# Nanobody mutations against a bacterial DUF5615 domain-containing protein

The target was a DUF5615 domain-containing protein from Bacteria, and the binder was a nanobody. Both chains are numbered sequentially as shown.

Target sequence: MRFKIDENLPVEVLELLRGRGHDVLTVMDQRLGGAADSAVASACRTEQRTLVTLDLDFADIRAYPPTEYAGIVVLRLTRQDKRHVLEVIERVAALLARRSPDRSLWIVEDGRVRVRE

Starting nanobody, the first reference: DVQLVESGGGLVNPGGSLRLSCAASGRTLSIALTGWFRQAPGKEREFVVAIFQSITLTDAVSLEGRFTISRDNAKNTVYLQINSLRPEDTAVYYCASILRNSRFYFNRVEDYDYWGQGTLVTVSS

Predicted starting complex, target first:
């Protein structure tokens, strides 16, 4: 799969996904502008990459309609330490190998995934 | 080669609880996607909830907090706990599983490979 990951995620997430054979890019310095979230969303749409982010703003379906994207995965975790994030990402990656996130919003919690289409 | 058998249905009063079981034979559910669906009289079969490994899967129309799925790997059994039962929960409840490696939608009837015969839950009015 092709991903774009939030720069706030541990670099080990990029390594984990690349180790599974995925094409992974990070969100770059474009977040320095006042329209940073919009630029990230546009890049994901243009590059046809699934966004993986800790930023809950991307869960707003009015601002980021899931039908326009190759998938939006928002992590809503009670703990955001590196070990916990990696454990969650490991499980989500196994699911994504079997279920496409295309045109869907995935809200990932510690032991639950909620999918909006 | 895979068989799914539901049990635990019956007649209950409103506000009551039931735990449905889905016992599998022929293959382990620990690596499968297993879901619960239900079909009320005169209605289409609808998605309730699913489980994949340790992850619960719901969609935007899921049944808010009253339905909890779990798995006992030692017994090769998936459970559906139904709380605060209402008359509109009256339906035949089906266990289903996806074992293939190809991509699928966990909330679509047509994507499930194996089905149990169903267990009837009746909530008195």
């Amino acid at each position: 799969m092709r991903f774009k990951i939030d720069e706030n995620l541990p670099v080990e997430v990029l390594e984990l996904l690349r180790g599974r054979g995925h094409d992974v890019l990070t969100v770059m310095d474009q977040r320095l502008g006042g329209a940073a979230d919009s630029a990230v969303a546009s890049a994901c749409r243009t590059e046809q990459r699934t966004l993986v982010t800790l930023d809950l703003d991307f869960a707003d379906i009015r601002a980021y309609p899931p039908t326009e994207y190759a998938g939006i995965v928002v992590l809503r975790l009670t703990r955001q330490d590196k070990r916990h994030v990696l454990e969650v990402i490991e499980r989500v990656a196994a699911l994504l190998a079997r279920r496409s996130p295309d045109r869907s919003l995935w809200i990932v919690e510690d032991g639950r995934v909620r999918v909006r289409e | 080669d895979v068989q799914l058998v539901e049990s635990g249905g019956g007649l209950v009063n409103p506000g009551g609880s039931l735990r449905l079981s889905c016992a599998a034979s022929g293959r382990t559910l620990s690596i499968a996607l297993t879901g619960w669906f239900r079909q009320a009289p005169g209605k289409e079969r609808e998605f309730v909830v699913a489980i994949f490994q340790s992850i619960t899967l719901t969609d935007a129309v899921s049944l808010e907090g009253r339905f909890t799925i779990s798995r006992d790997n030692a017994k090769n059994t998936v459970y559906l706990q139904i709380n605060s039962l209402r008359p509109e929960d009256t339906a035949v409840y089906y266990c289903a599983s996806i074992l293939r490696n190809s991509r699928f939608y966990f909330n679509r009837v047509e994507d499930y490979d194996y089905w149990g015969q169903g267990t009837l839950v009746t909530v008195s009015s």

Every structure and every outcome below was computed by a model; none was measured in an experiment.

## The CDR2 and CDR3 loops

Round 1 combined threonine 58 to phenylalanine in CDR2 with asparagine 107 to arginine in CDR3. Predicted affinity was lower, and the reference stayed as it was. The first mutation added a large aromatic ring, the second a positive charge. Neither the reference nor the variant had a dependable modelled position on the target, so contacts cannot explain the result.

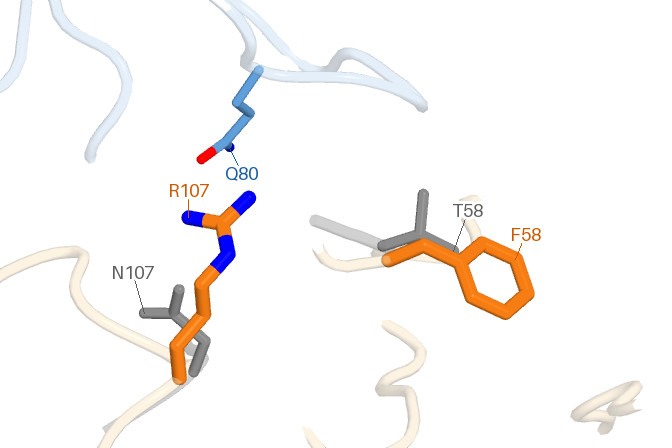
Threonine 58 to phenylalanine and asparagine 107 to arginine, with old side chains gray, new ones orange and target Gln80 blue; the old binder is laid onto the new pose. In every panel, a dashed line is a polar contact in that particular model; only those that persist from model to model count as bonds in the text.

Round 2 paired isoleucine 55 to glutamine in CDR2 with arginine 103 to threonine in CDR3. This pair also had lower predicted affinity than the reference and was not kept. One mutation replaced a greasy side chain with a polar one, and the other removed a positive charge. With no reliable placement before or after, the cause stayed open.

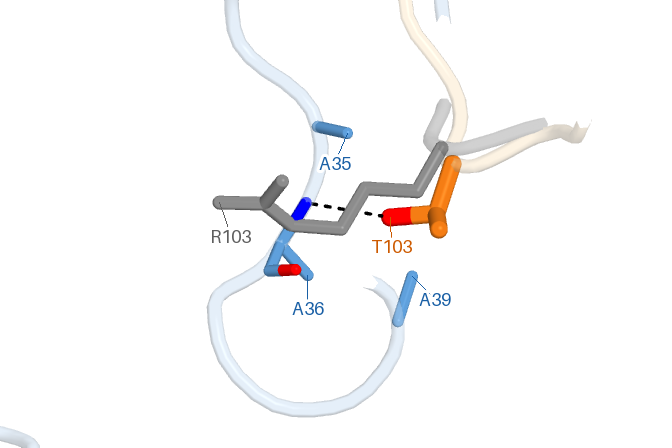
Arginine 103 to threonine, with target residues Ala35, Ala36 and Ala39; the old binder is laid onto the new pose.

Round 3 tested aspartate 59 to glycine in CDR2 together with phenylalanine 106 to leucine in CDR3. Predicted affinity was lower, so both original residues remained. The changes removed a negative charge and an aromatic ring, but the uncertain modelled poses could not show which loss mattered.

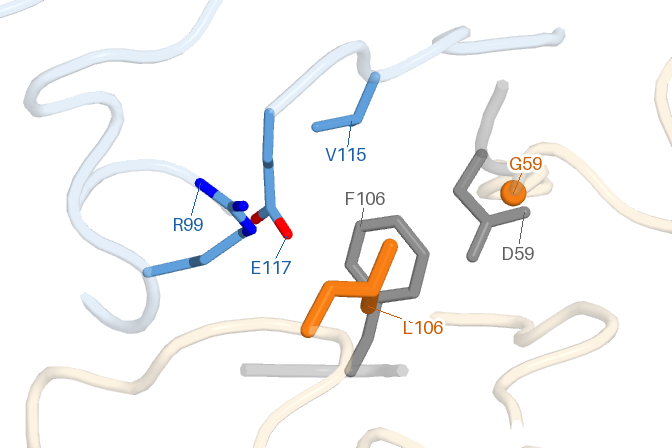
Phenylalanine 106 to leucine and aspartate 59 to glycine, with target residues Arg99, Val115 and Glu117.

Round 4 changed two CDR3 aromatics: phenylalanine 104 to tyrosine and phenylalanine 106 to glutamine. The reference held again, as predicted affinity was lower for the variant. Both mutations added polarity, and the second also removed a ring. No trustworthy contacts were available to connect either change to the outcome.

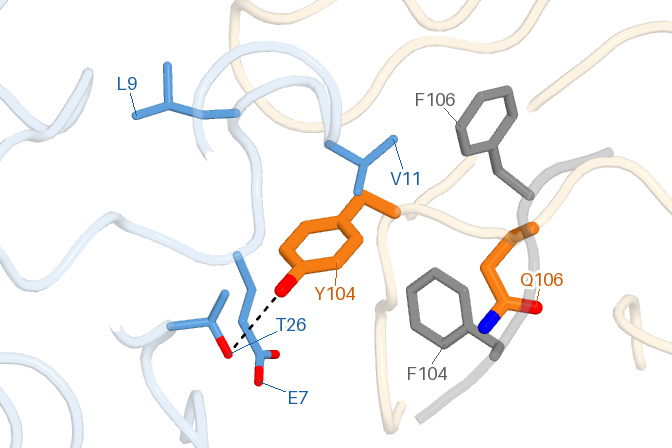
Phenylalanine 104 to tyrosine and phenylalanine 106 to glutamine, with target residues Glu7, Leu9, Val11 and Thr26; the old binder is laid onto the new pose.

Round 5 made a single mutation, isoleucine 98 to tryptophan, near the start of CDR3. Predicted affinity was lower, and isoleucine was retained. Here the result belonged to one substitution, a much bulkier aromatic side chain, but the binder still lacked a firm modelled position from which to explain it.

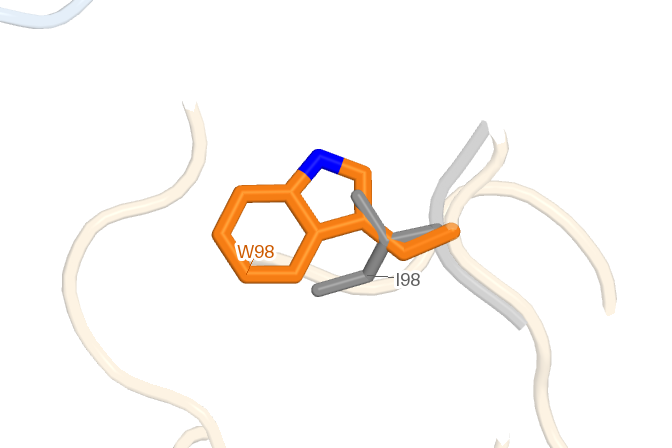
Isoleucine 98 to tryptophan, with no target residue close enough to be drawn; the old binder is laid onto the new pose.

## CDR1 and the middle of CDR2

Round 6 joined alanine 32 to proline in CDR1 with leucine 57 to isoleucine in CDR2. Predicted affinity was higher, and both mutations entered the reference. The old contacts were unresolved. In the new model, Pro32 lightly touched the target's Arg98, while Ile57 packed against its Leu95. A hydrophobic residue plausibly suits Leu95, but leucine is hydrophobic too, so this does not explain the gain over Leu57 or divide the credit between the mutations.

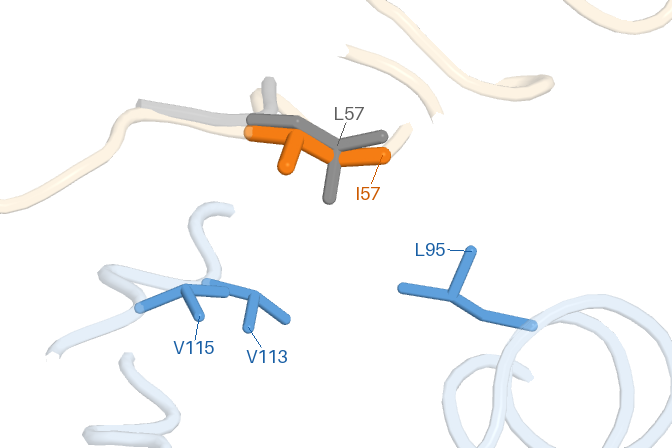
Leucine 57 to isoleucine, with target residues Leu95, Val113 and Val115.

## Binder loops beside the target's arginines

Round 7 introduced threonine 58 to glutamate in CDR2 and serine 102 to glutamate in CDR3. The pair had higher predicted affinity and became part of the reference. Thr58 had made backbone hydrogen bonds with the target's Val113 and Val115. Glu58 kept them, packed on Arg112 and formed salt bridges with Arg112 and Arg114. At position 102, a slight contact with target Arg98 became a hydrogen bond from the binder's backbone, while binder Asn101 lost its own bond to Arg98. The opposite charges at position 58 probably helped, though the two glutamates were not tested apart.

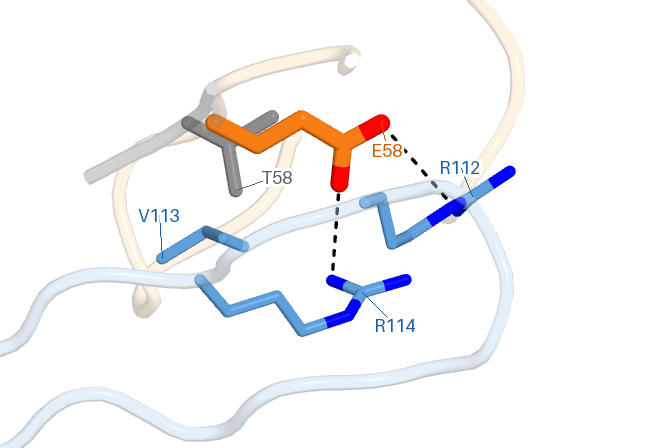
Threonine 58 to glutamate, with target residues Arg112, Val113 and Arg114.

Round 8 changed one CDR3 residue, tyrosine 105 to asparagine. Predicted affinity was higher, and Asn105 was carried forward. Tyr105 had packed on the target's Arg99; Asn105 only grazed Arg99 and Glu117. A backbone hydrogen bond from binder Arg100 to target Arg98 also disappeared. Asparagine was the better choice by prediction, but the modelled contacts, which became fewer, do not show why.

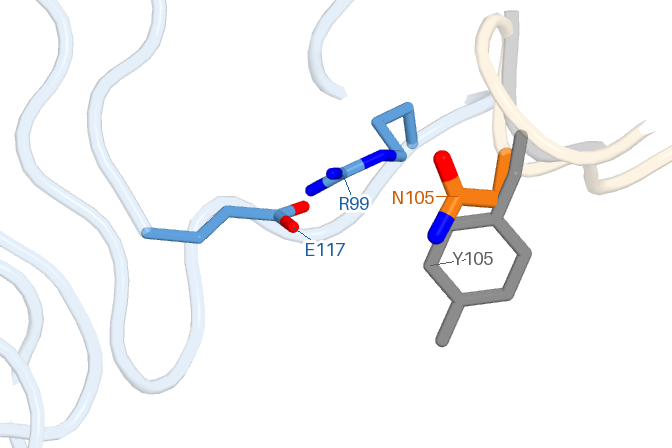
Tyrosine 105 to asparagine, with target residues Arg99 and Glu117.

## CDR2 between the helix and the strand

Round 9 placed phenylalanine 52 to tryptophan alongside isoleucine 55 to leucine. Predicted affinity was lower, leaving Phe52 and Ile55 in the reference. Phe52 had packed on the target's Ala94, Leu95 and Arg98; Trp52 lost Arg98. Leu55 kept Arg112 and Val113, gave up Arg91 and Val92, and gained Leu95 and Gly111. Binder Asn105 also gained a hydrogen bond to Arg99. Tryptophan's extra bulk may have fitted poorly, but the paired test cannot confirm that.

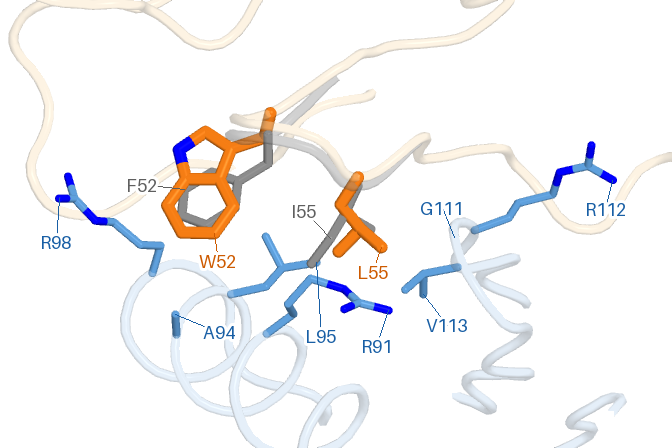
Isoleucine 55 to leucine and phenylalanine 52 to tryptophan, with target residues Arg91, Ala94, Leu95, Arg98, Gly111, Arg112 and Val113.

Round 10 brought together proline 32 to valine in CDR1 and glutamate 58 to aspartate in CDR2. The variant had lower predicted affinity and was set aside. Val32 lost the light touch on target Arg98. Asp58 preserved the backbone bonds and both salt bridges, but its packing moved from Arg112 to Arg114. Asn105 again gained a hydrogen bond to Arg99. Aspartate's shorter side chain may have suited the arginines less well, although the change at position 32 could also have contributed.

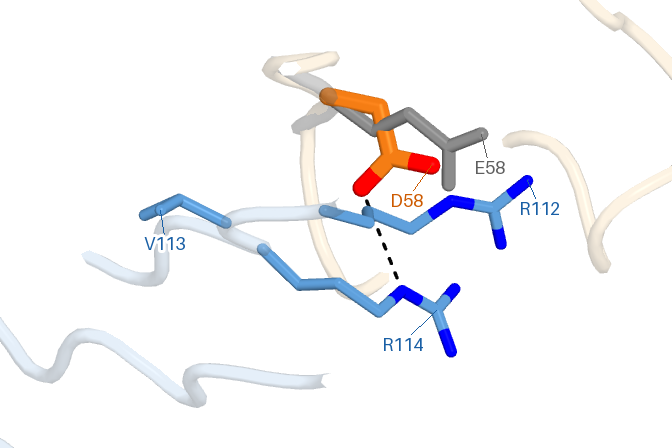
Glutamate 58 to aspartate, with target residues Arg112, Val113 and Arg114.

Round 11 combined isoleucine 55 to leucine with isoleucine 57 to leucine. Predicted affinity was higher, and both leucines joined the reference, returning position 57 to its starting residue. Ile55 had packed on the target's Arg91, Val92, Arg112 and Val113; Leu55 packed on Arg91, Leu95, Gly111 and Val113. Leu57 kept the Leu95 contact of Ile57 and added Val113. Asn105 now formed a hydrogen bond to Arg99. The added hydrophobic contacts with Leu95 and Val113 probably helped, with the credit shared between the leucines.

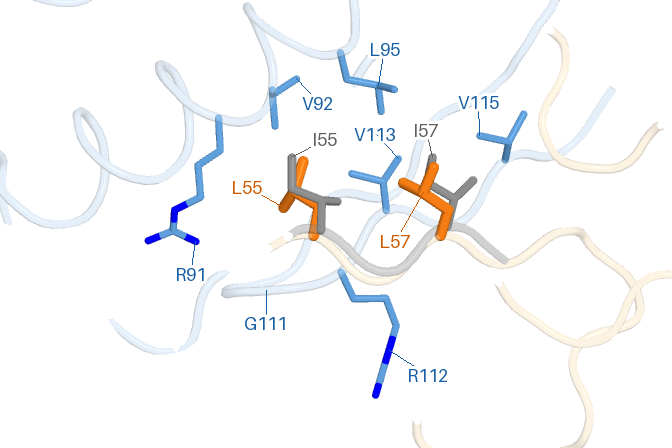
Isoleucine 55 to leucine and isoleucine 57 to leucine, with target residues Arg91, Val92, Leu95, Gly111, Arg112, Val113 and Val115.

Round 12 tried phenylalanine 52 to tyrosine with serine 54 to aspartate. Predicted affinity was lower, so neither was adopted. Tyr52 kept the packing of Phe52 on the target's Ala94, Leu95 and Arg98. Ser54 had only brushed Arg91 and Gly111, whereas Asp54 formed a salt bridge with Arg91. Those contacts do not account for the drop; tyrosine's added polarity beside Ala94 and Leu95 is one possible cause.

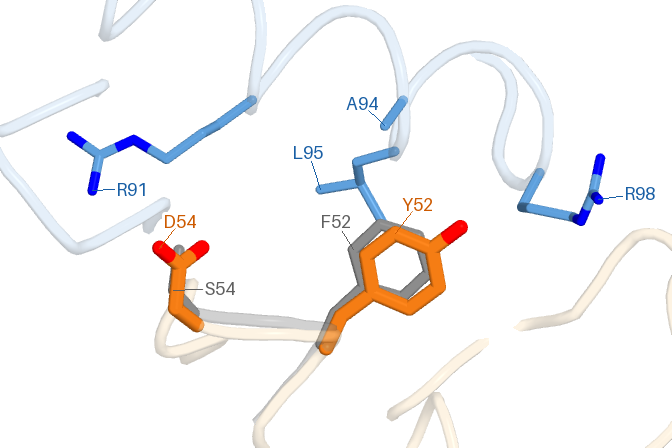
Phenylalanine 52 to tyrosine and serine 54 to aspartate, with target residues Arg91, Ala94, Leu95 and Arg98.

## CDR3 around Arg99

Round 13 coupled asparagine 105 to arginine with phenylalanine 106 to glutamine. Predicted affinity was essentially unchanged, and the reference was kept. Arg105 replaced a hydrogen bond to the target's Arg99 with packing against that like-charged residue, and formed a salt bridge with Glu117. Gln106 gained a hydrogen bond to Arg99 but lost the packing of Phe106 on Arg99 and Val115. Nearby, binder Asp59 came close to like-charged Glu117. The favorable and unfavorable charge pairings may have offset each other.

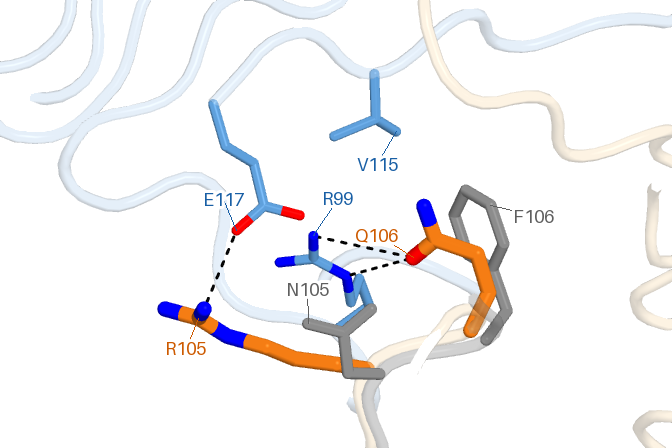
Asparagine 105 to arginine and phenylalanine 106 to glutamine, with target residues Arg99, Val115 and Glu117.

## CDR2 positions 55 and 57

Round 14 examined leucine 57 to methionine alone. Predicted affinity was lower, and leucine stayed. Both residues packed on the target's Leu95 and Val113, so the listed contacts do not explain the difference. Methionine's more flexible side chain may have been a disadvantage.

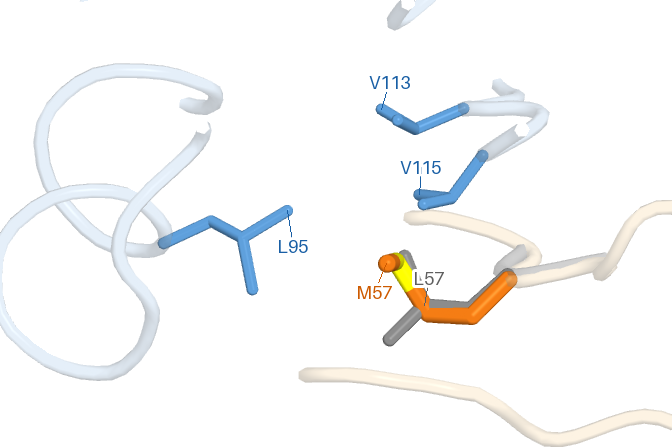
Leucine 57 to methionine, with target residues Leu95, Val113 and Val115.

Round 15 tested leucine 55 to isoleucine by itself. It had lower predicted affinity, so Leu55 was retained. Isoleucine kept Arg91 and Val113 but exchanged the target's Leu95 and Gly111 for Val92 and Arg112. The two side chains are similar in size and greasiness, so their different shapes probably mattered, with leucine keeping the hydrophobic contact to Leu95.

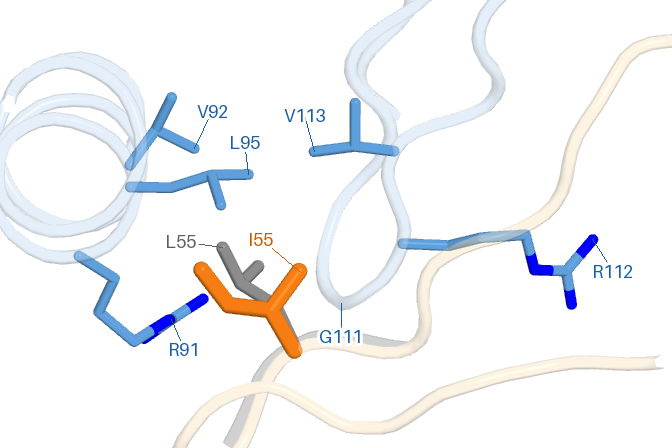
Leucine 55 to isoleucine, with target residues Arg91, Val92, Leu95, Gly111, Arg112 and Val113.

## CDR3 and the end of CDR2

Round 16 paired glutamate 102 to aspartate with phenylalanine 106 to valine, both in CDR3. Predicted affinity was far lower, and the reference did not change. Asp102 kept the backbone hydrogen bond to target Arg98. Phe106 had packed on Arg99 and Val115, but Val106 made only a faint contact with Arg99. Binder Arg103 also lost its packing on Arg98. The smaller, non-aromatic valine may have left too little contact, though the aspartate was not tested separately.

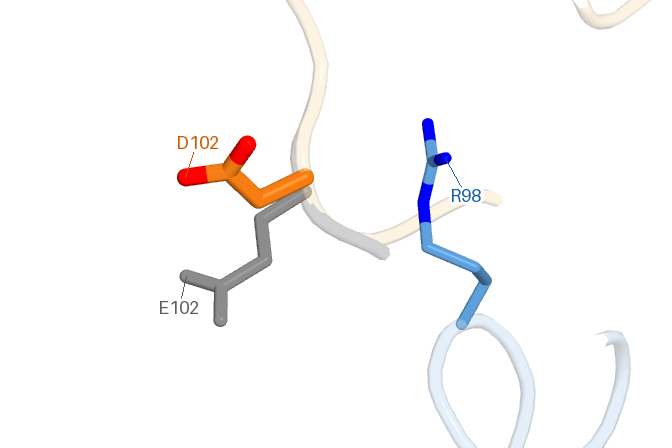
Glutamate 102 to aspartate, with target residue Arg98.

Round 17 united leucine 57 to isoleucine with aspartate 59 to asparagine in CDR2. Predicted affinity was far lower, and both mutations were rejected. Ile57 kept Leu95 but lost Val113. Asn59, like Asp59, barely met Val115, despite losing the negative charge. Elsewhere, Leu55 exchanged Arg91 and Gly111 for Arg112, and Glu102 lost its backbone bond to Arg98. The reduced hydrophobic contact at position 57 may have contributed, but the pair leaves the cause unsettled.

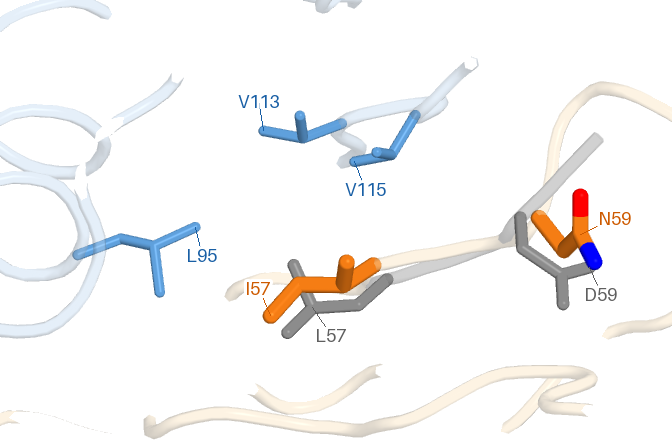
Leucine 57 to isoleucine and aspartate 59 to asparagine, with target residues Leu95, Val113 and Val115.

## The complete interface

The best design overall was the reference set in round 11. Its predicted affinity was far higher than the starting nanobody's, and its modelled interface was confident. It differed from the start by Pro32, Leu55, Glu58, Glu102 and Asn105.

Final nanobody: DVQLVESGGGLVNPGGSLRLSCAASGRTLSIPLTGWFRQAPGKEREFVVAIFQSLTLEDAVSLEGRFTISRDNAKNTVYLQINSLRPEDTAVYYCASILRNERFNFNRVEDYDYWGQGTLVTVSS

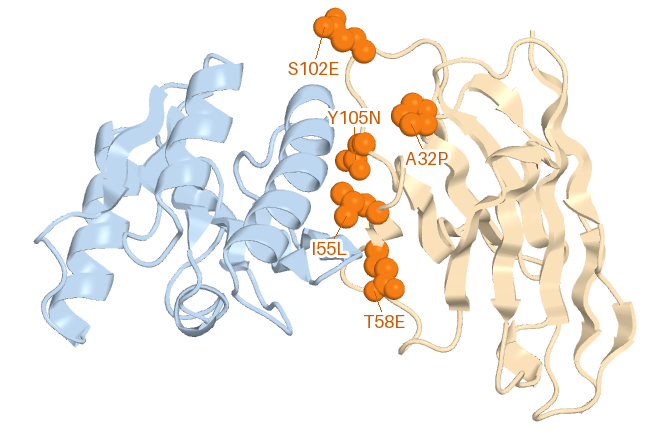
The whole final complex, with the target pale blue, the binder pale orange and the side chains that differ from the start shown as orange spheres.

## What this target wants from a binder

The predictions favor a CDR2 that offers hydrophobic side chains to the target's Leu95 and Val113 and a negative charge to Arg112 and Arg114. Leucine is the best-supported choice at position 55, where isoleucine alone was worse. It is also favored at 57 over methionine; the evidence against isoleucine there is mixed, because isoleucine appeared in both a better and a far worse pair. Phenylalanine is the choice to keep at 52, although tryptophan and tyrosine were each tested with a partner.

At position 58, glutamate suits the arginines. Its advantage over threonine and aspartate is likely but not isolated. Binder Thr56 and Ala60, never varied, support the same strand through backbone hydrogen bonds.

In CDR3, asparagine is favored over tyrosine at 105. Phe106 supplies packing on Arg99 and Val115, and valine there should be treated with caution; glutamine made no difference when paired with Arg105. The predictions advise against trading well-packed hydrophobic residues for polarity or bulk, and against assuming that one more salt bridge will help: Asp54 gained one in a pair that still fared worse.